# Nanobody design against an antibiotic biosynthesis monooxygenase

The target was an antibiotic biosynthesis monooxygenase from Desulfobacterales.

Target sequence: MIIVIFRMEVLVVKRKEFLQTAPVILSTASREPGCLTHNFGQDLEGENRFIVVQTWENQSGLDAYWCSDRFGTFMGTFHLLKNKPTIEIHAVSFTSGMEAIKAARSRVESMDTKSQQKPSQRSAK

Starting nanobody, numbered sequentially along the chain: QVQLQESGGGVVGPGGSLRLACAFSGRTSSIRAVAWFRQTPGEERDFVAAIFRSDGLTSYGDFVEGRFTITRDNAKNTVNLQMNFLKPEDTADYYCAAYARGSDGYYYWYWGQGTQVTVSS

Predicted complex (target, then binder):
């Protein structure tokens, strides 16, 4: 699974045009082959900052989308931005939820103190 | 560049139907998407529907609720919006817009003049 995060800061004078444009151009993204989720949101800490978060099954679907005319059309909006968008791409080998927090807290409470145990006792393969 | 002409607006009773048309001229090969927006006085334009050139995918605003259909006729260089089950809340100026690549490589909306739709009780 792959997570893609776009962060965009829009020129103040272009905010109206951006809001008329980007939601429309990205509106079919969730229907792209291999796209699992697509969310477009405003950052509450900055009125001209916007975030797109997507999850993808695999790299092949994502590569096909990036090479598509639809994504090229979205890239055509970048002149509305203060700077080029920032892009984060994360390859995910596993997913967890609240149980990860509970597990971490249980490990800290372990009775097994500073013995000669090595960290590899908790390593995955 | 790209020029747009809307038609088909008018007055209709609740539950009625209208068909809007948008005709394109000029550099139509630069068009990547065509959309309809609507605007009521004192409000910002709302997204109604879009159709994409490359694959014909469509998208609709949430308030459409399956009542409108956007279609493209490539032979006539037109995009149509079939509006069914019209409600008083659908009363607005409807604008056709083409999202097209400019000579600088960036994309711009080219807007029609708008056509009024009135759903009267």
């Amino acid at each position: 699974m792959i997570i893609v995060i776009f962060r965009m800061e829009v020129l103040v004078v272009k905010r109206k045009e951006f809001l008329q444009t980007a939601p429309v151009i990205l509106s079919t993204a969730s229907r792209e082959p291999g796209c699992l989720t697509h969310n477009f949101g405003q950052d509450l800490e900055g009125e001209n900052r916007f975030i797109v978060v997507q999850t993808w099954e695999n790299q092949s679907g994502l590569d096909a989308y990036w090479c598509s005319d639809r994504f090229g059309t979205f890239m055509g909006t970048f002149h509305l931005l203060k700077n080029k968008p920032t892009i984060e791409i994360h390859a995910v080998s596993f997913t967890s939820g609240m149980e990860a927090i509970k597990a971490a807290r249980s490990r800290v409470e372990s009775m097994d103190t500073k013995s000669q145990q090595k960290p590899s006792q908790r390593s995955a393969k | 560049q790209v020029q747009l002409q809307e038609s088909g607006g008018g007055v209709v009773g609740p539950g009625g139907s209208l068909r809007l048309a948008c005709a394109f001229s000029g550099r139509t090969s630069s068009i990547r998407a065509v959309a309809w927006f609507r605007q009521t006085p004192g409000e910002e334009r709302d997204f109604v529907a879009a159709i994409f050139r490359s694959d014909g995918l469509t998208s609709y605003g949430d308030f459409v609720e399956g009542r409108f259909t956007i279609t493209r006729d490539n032979a006539k260089n037109t995009v149509n919006l079939q509006m069914n089950f019209l409600k008083p809340e659908d009363t607005a100026d409807y604008y056709c817009a083409a999202y097209a690549r400019g000579s600088d490589g960036y994309y711009y909306w080219y807007w029609g003049q708008g056509t009024q739709v009135t759903v009267s009780s």

All structures and effects were computed from predicted complexes, not measured.

## 1. Tyr99→Lys

In the starting design, the initial reference, CDR3's Tyr99 packed against the target's Thr21, Ile25 and Thr73. The predicted call for lysine was sharply reduced binding. No reliable pose emerged, probably because a flexible, charged chain suited this uncharged patch poorly.

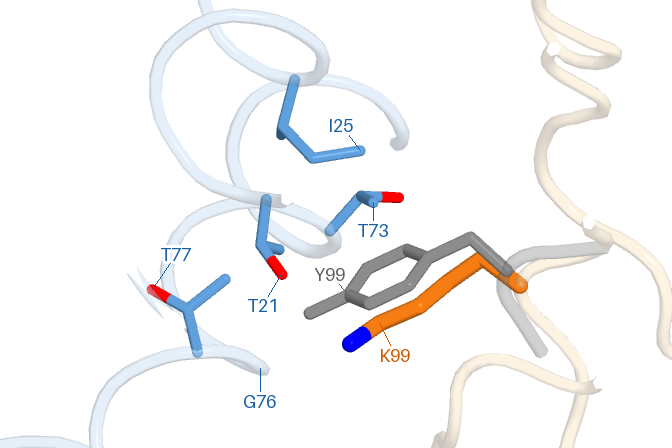
Tyr99→Lys overlaid on the reference pose near target Thr21, Ile25 and Thr73, with the old side chain gray, the new one orange and target residues blue. The close-ups each come from a single predicted structure, whose polar contacts are dashed; the text goes by what most predictions agree on, which may be fewer bonds.

## 2. Tyr107→Leu

Tyr107, also in CDR3, rested on the target's Gly76. Incorporating leucine was predicted to leave affinity about the same, and the reference stood. Leucine touched both Gly76 and Thr73, suggesting that the ring was dispensable.

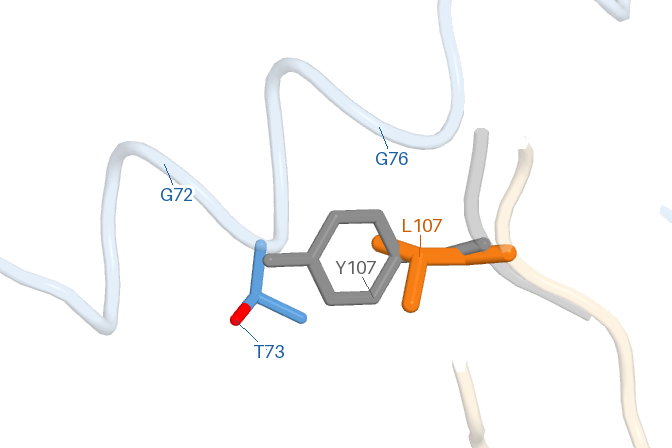
Tyr107→Leu beside target Gly72, Thr73 and Gly76.

## 3. Tyr99→Gln

This swap put a neutral amide in place of the ring contacting target Thr21, Ile25 and Thr73. The binder bearing it was predicted to stick far worse than the reference. Again the pose was uncertain, which pointed to the lost ring as a problem beyond lysine's charge.

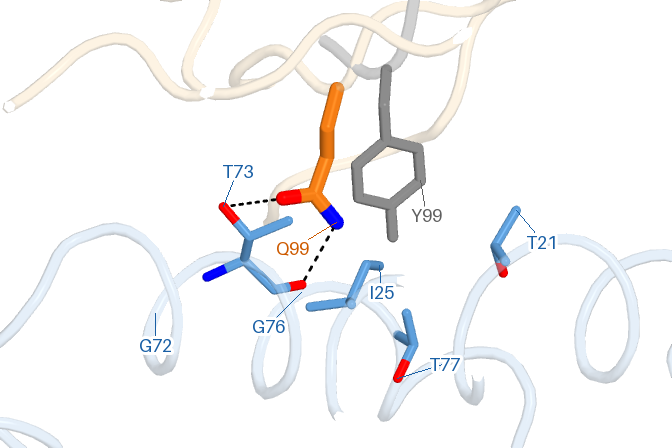
Tyr99→Gln among target Thr21, Ile25, Thr73 and Thr77.

## 4. Phe52→Trp

Phe52 in CDR2 lay against the target's Ile25 and Thr28. With tryptophan present, the binder's modelled hold tightened, and this became the reference. Trp52 kept Ile25 and traded Thr28 for Arg70 and Thr73, while the binder's Tyr108 gained packing on target His79. The larger ring probably bridged the two helical stretches of the site better.

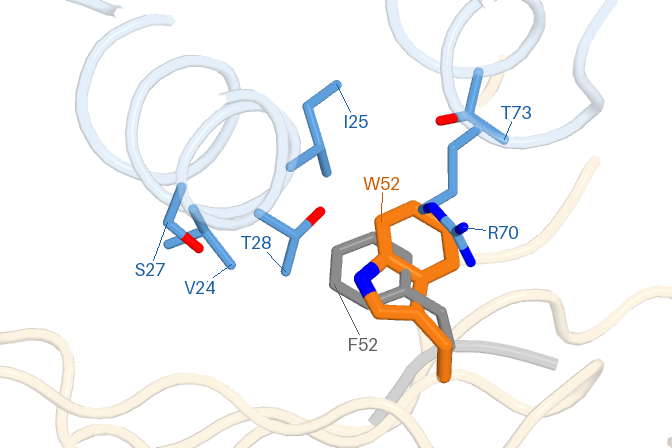
Phe52→Trp with target Ile25, Thr28, Arg70 and Thr73.

## 5. Tyr99→Lys with Trp52 in place

The binder's Tyr99 now hydrogen-bonded to the backbone of target Thr73, besides packing as before. Lysine, it seemed, left predicted affinity far lower here too, and was dropped. The model could not place the binder with confidence, so Trp52 apparently could not make up for the missing ring.

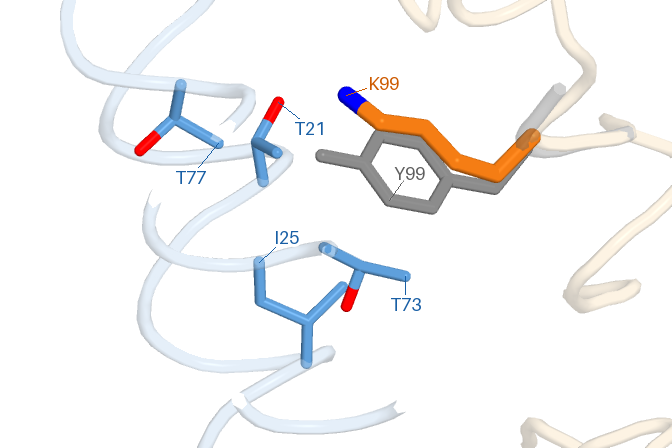
Tyr99→Lys overlaid on the reference pose near target Thr21, Ile25, Thr73 and Thr77.

## 6. Arg32→Trp

Arg32 in CDR1 packed on the target's Thr73. Introduced into the reference, tryptophan produced a loss in predicted binding and was not kept. It touched Asp69 and Thr73, but the binder's Trp52 and Tyr99 both lost Thr73. Its bulk may have crowded out more useful neighbours.

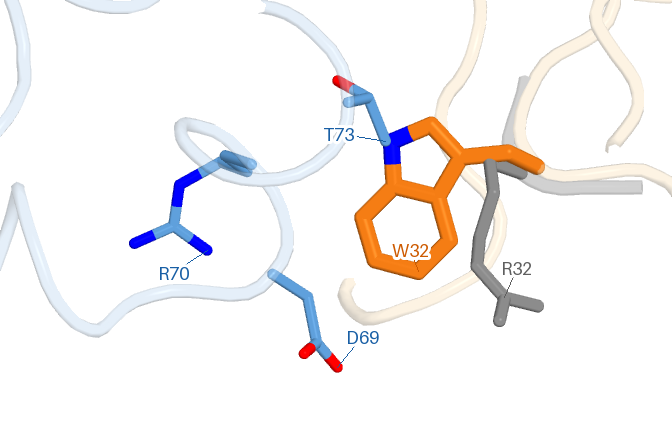
Arg32→Trp beside target Asp69, Arg70 and Thr73.

## 7. Leu57→Tyr/Tyr106→Trp

CDR2's Leu57 contacted target Thr28, Arg31 and Arg70, while CDR3's Tyr106 contacted Gly76 and His79. The prediction for the pair was much weaker binding, leaving the reference unchanged. No dependable pose was found. Either larger side chain might have fitted badly, but their effects could not be separated.

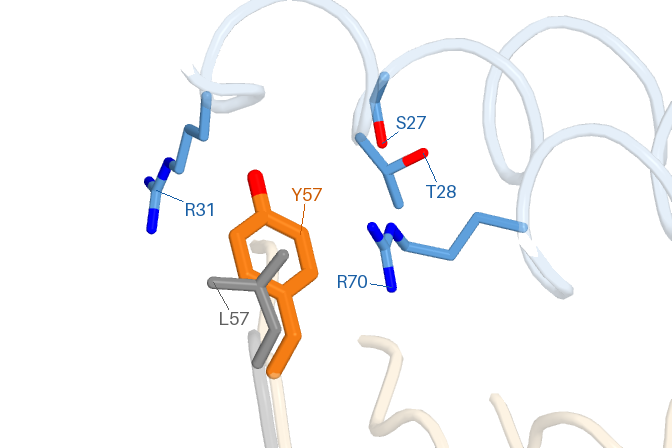
Leu57→Tyr near target Ser27, Thr28, Arg31 and Arg70.

## 8. Tyr99→Phe/Tyr107→Ser

Both CDR3 tyrosines packed on target Thr73. Tyr99 also bonded to its backbone and touched Thr21 and Ile25, while Tyr107 lay on Gly76 with a backbone-to-backbone hydrogen bond. Incorporating both swaps was predicted to boost affinity, and the pair entered the reference.

Phe99 lost the hydrogen bond but extended its packing to Thr77. Ser107 retained the Gly76 contacts and hydrogen-bonded to Thr73's backbone. In the framework, Phe47 gained target Pro23 and Phe37 lost Val24. Serine may have taken over the polar role while phenylalanine supplied the ring, though neither swap could be credited alone.

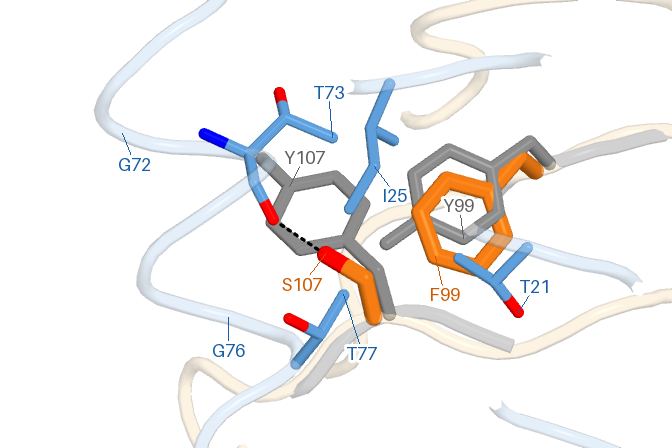
Tyr99→Phe/Tyr107→Ser with target Thr21, Ile25, Thr73, Gly76 and Thr77.

## 9. Arg32→Lys

The binder's Arg32 now formed a salt bridge with target Asp69 and touched Thr73. The binder bearing lysine was predicted to stick about as well as the reference, which was retained. Lys32 preserved both interactions, so either slender, positive side chain seemed to serve.

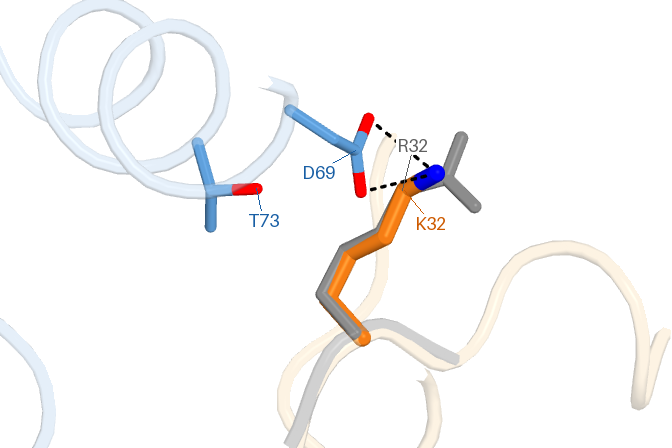
Arg32→Lys beside target Asp69 and Thr73.

## 10. Asp55→Tyr

Asp55 in CDR2 made a salt bridge with the target's Arg70. With tyrosine there, the predicted hold loosened greatly, and aspartate stayed. The variant had no trustworthy pose. Loss of the charge pair was a likely cause, although added bulk could have contributed.

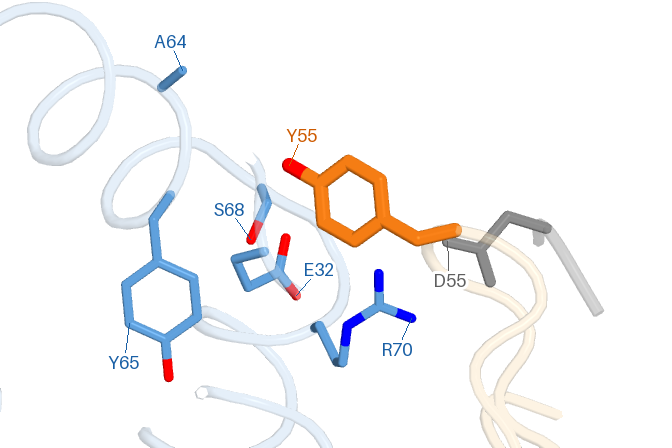
Asp55→Tyr overlaid on the reference pose near target Glu32, Ser68 and Arg70.

## 11. Leu57→Glu

The binder's Leu57 sat against target Thr28 and Arg31. Glutamate appeared to leave modelled affinity lower, and was set aside. It formed a salt bridge with Arg31 and touched Arg70, but lost Thr28. An exposed charge pair was perhaps worth less than leucine's nonpolar packing.

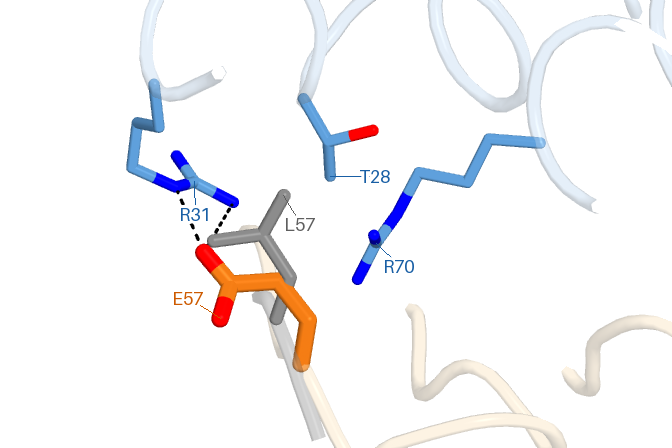
Leu57→Glu with target Thr28, Arg31 and Arg70.

## 12. Ser59→Phe/Trp109→Tyr

CDR2's Ser59 hydrogen-bonded to target Ser27, and CDR3's Trp109 hydrogen-bonded to Thr21 while packing on Thr21 and Val24. Introduced together, the swaps produced a large loss in predicted binding, and neither was kept.

Phe59 lay against Ser27, Thr28 and Arg31, and Tyr109 touched only Thr21. Both hydrogen bonds vanished, along with the binder's Arg32 bridge to Asp69, Phe47 contact with Pro23 and Ala50 contact with Val24. The lost polar interactions plausibly mattered, but neither swap was isolated.

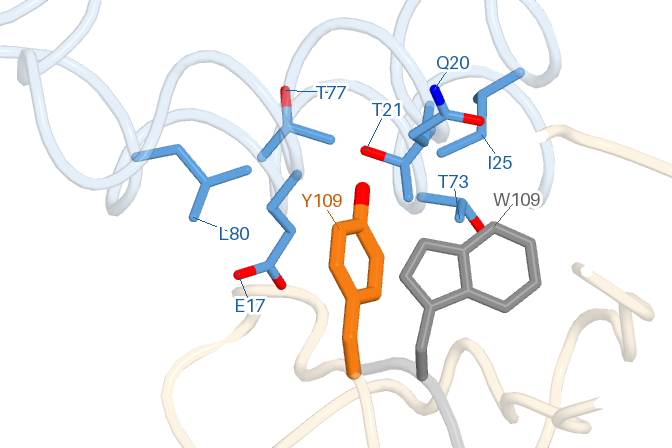
Trp109→Tyr near target Gln20, Thr21, Ile25 and Thr77.

## 13. Tyr108→Ile

Tyr108 in CDR3 only grazed the target's His79. The computed verdict on isoleucine was greatly reduced binding, so the reference stood. Ile108 brushed Glu17 instead. The binder's Trp52 gained a hydrogen bond to Thr28, Phe37 shifted from Gln20 to Val24, and Phe47 and Ala50 lost Pro23 and Val24, respectively. These changes did not readily explain so large a drop, and the tyrosine may have supported the loop's shape.

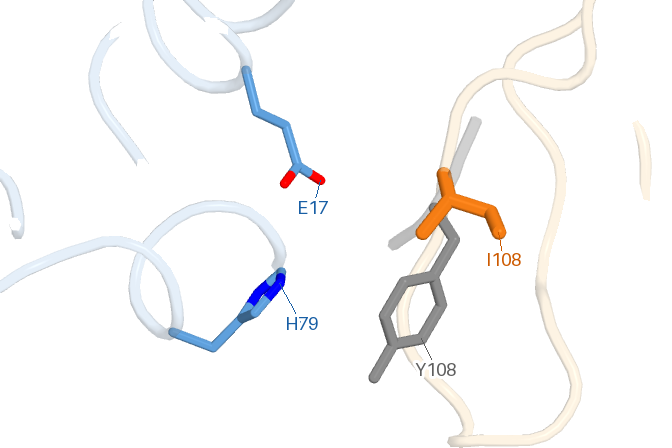
Tyr108→Ile with target Glu17 and His79.

## 14. Ala33→Leu

Ala33 in CDR1 made marginal contact with target Val24. Incorporating leucine was predicted to raise affinity, and it joined the reference. Leu33 lightly touched Val24 and Ile25, while the binder's Phe47 lost Pro23, and Ala50 and Trp109 lost Val24. The contacts did not account for the gain, though leucine may have filled space beside the hydrophobic patch.

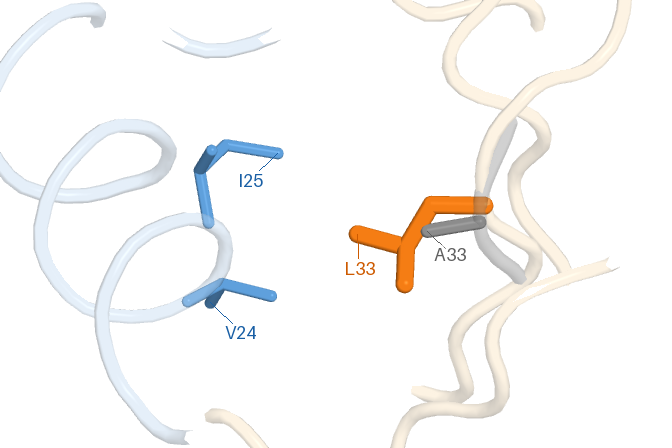
Ala33→Leu beside target Val24 and Ile25.

## 15. Trp52→Lys

The binder's Trp52 spanned target Ile25, Arg70 and Thr73. The variant bearing lysine was predicted to stick far worse than the reference and was discarded. Its pose was unresolved. Lysine probably could not replace the broad ring, and it would have put positive charge near Arg70.

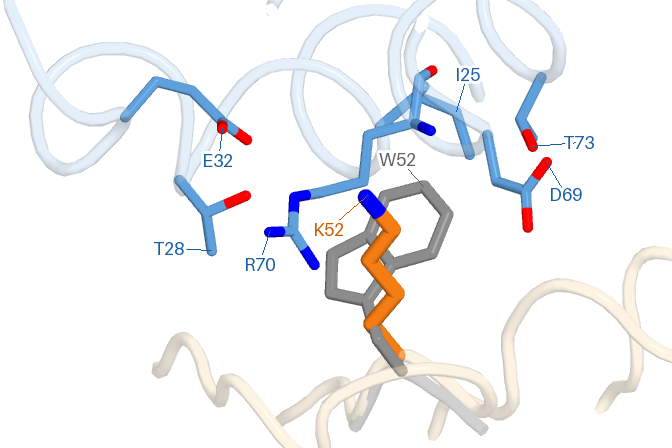
Trp52→Lys overlaid on the reference pose near target Ile25, Arg70 and Thr73.

## 16. Gly105→Tyr

Gly105 in CDR3 just skimmed the target's Gly76. With tyrosine present, the predicted hold stayed about the same, and glycine was retained. Tyr105 also made only glancing contact, suggesting that its ring lay outside the interface.

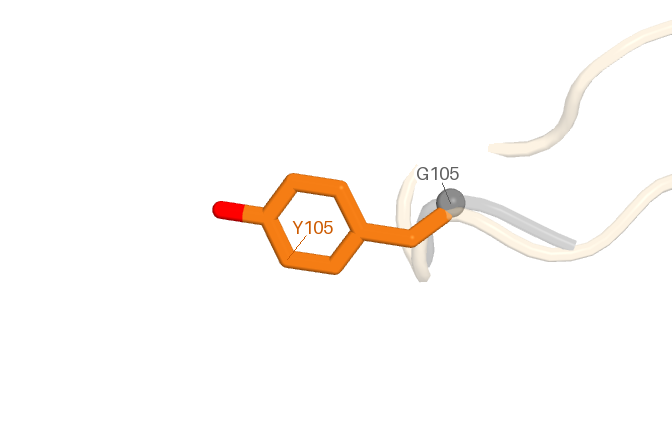
Gly105→Tyr, with no target residue close enough to be drawn.

## The resulting design

The best design carried Ala33→Leu/Phe52→Trp/Tyr99→Phe/Tyr107→Ser. It had a confidently modelled interface and was predicted to bind far better than the start.

Final sequence: QVQLQESGGGVVGPGGSLRLACAFSGRTSSIRLVAWFRQTPGEERDFVAAIWRSDGLTSYGDFVEGRFTITRDNAKNTVNLQMNFLKPEDTADYYCAAFARGSDGYSYWYWGQGTQVTVSS

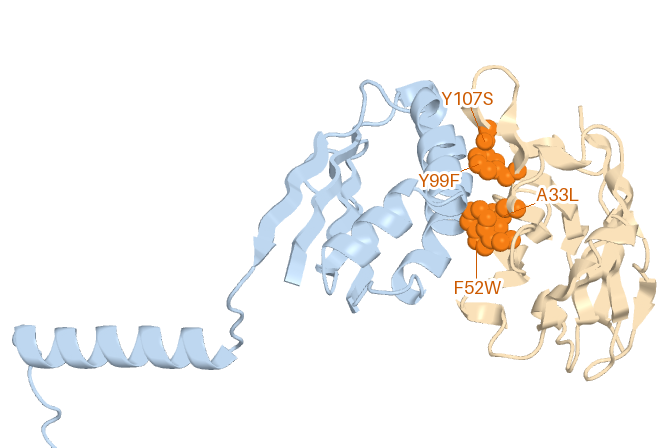
The final complex, with the target pale blue, the binder pale orange and side chains differing from the start as orange spheres.

## What this target wants

The predictions favored aromatic rings against the target's helical surface around Ile25 and Thr73: tryptophan at binder position 52, and phenylalanine or tyrosine at 99. Around these, they favored an acid at 55 facing Arg70, leucine at 33 and 57, arginine or lysine at 32, and tyrosine at 108 near His79.

The binder's Ser59 and Trp109 supplied hydrogen bonds worth preserving, although they were only tested together. Position 107 bonded to target Gly76 through its backbone and accepted smaller side chains, while tyrosine at 105 added little. Framework Phe37, Phe47 and Trp111 covered target Gln20 and Val24 but were never varied.

The predictions disfavored lysine at binder positions 52 and 99, glutamine at 99, tryptophan at 32, tyrosine at 55, glutamate at 57 and isoleucine at 108, as well as the pairs Leu57→Tyr/Tyr106→Trp and Ser59→Phe/Trp109→Tyr. A new contact, even a salt bridge, did not reliably pay for the packing it displaced.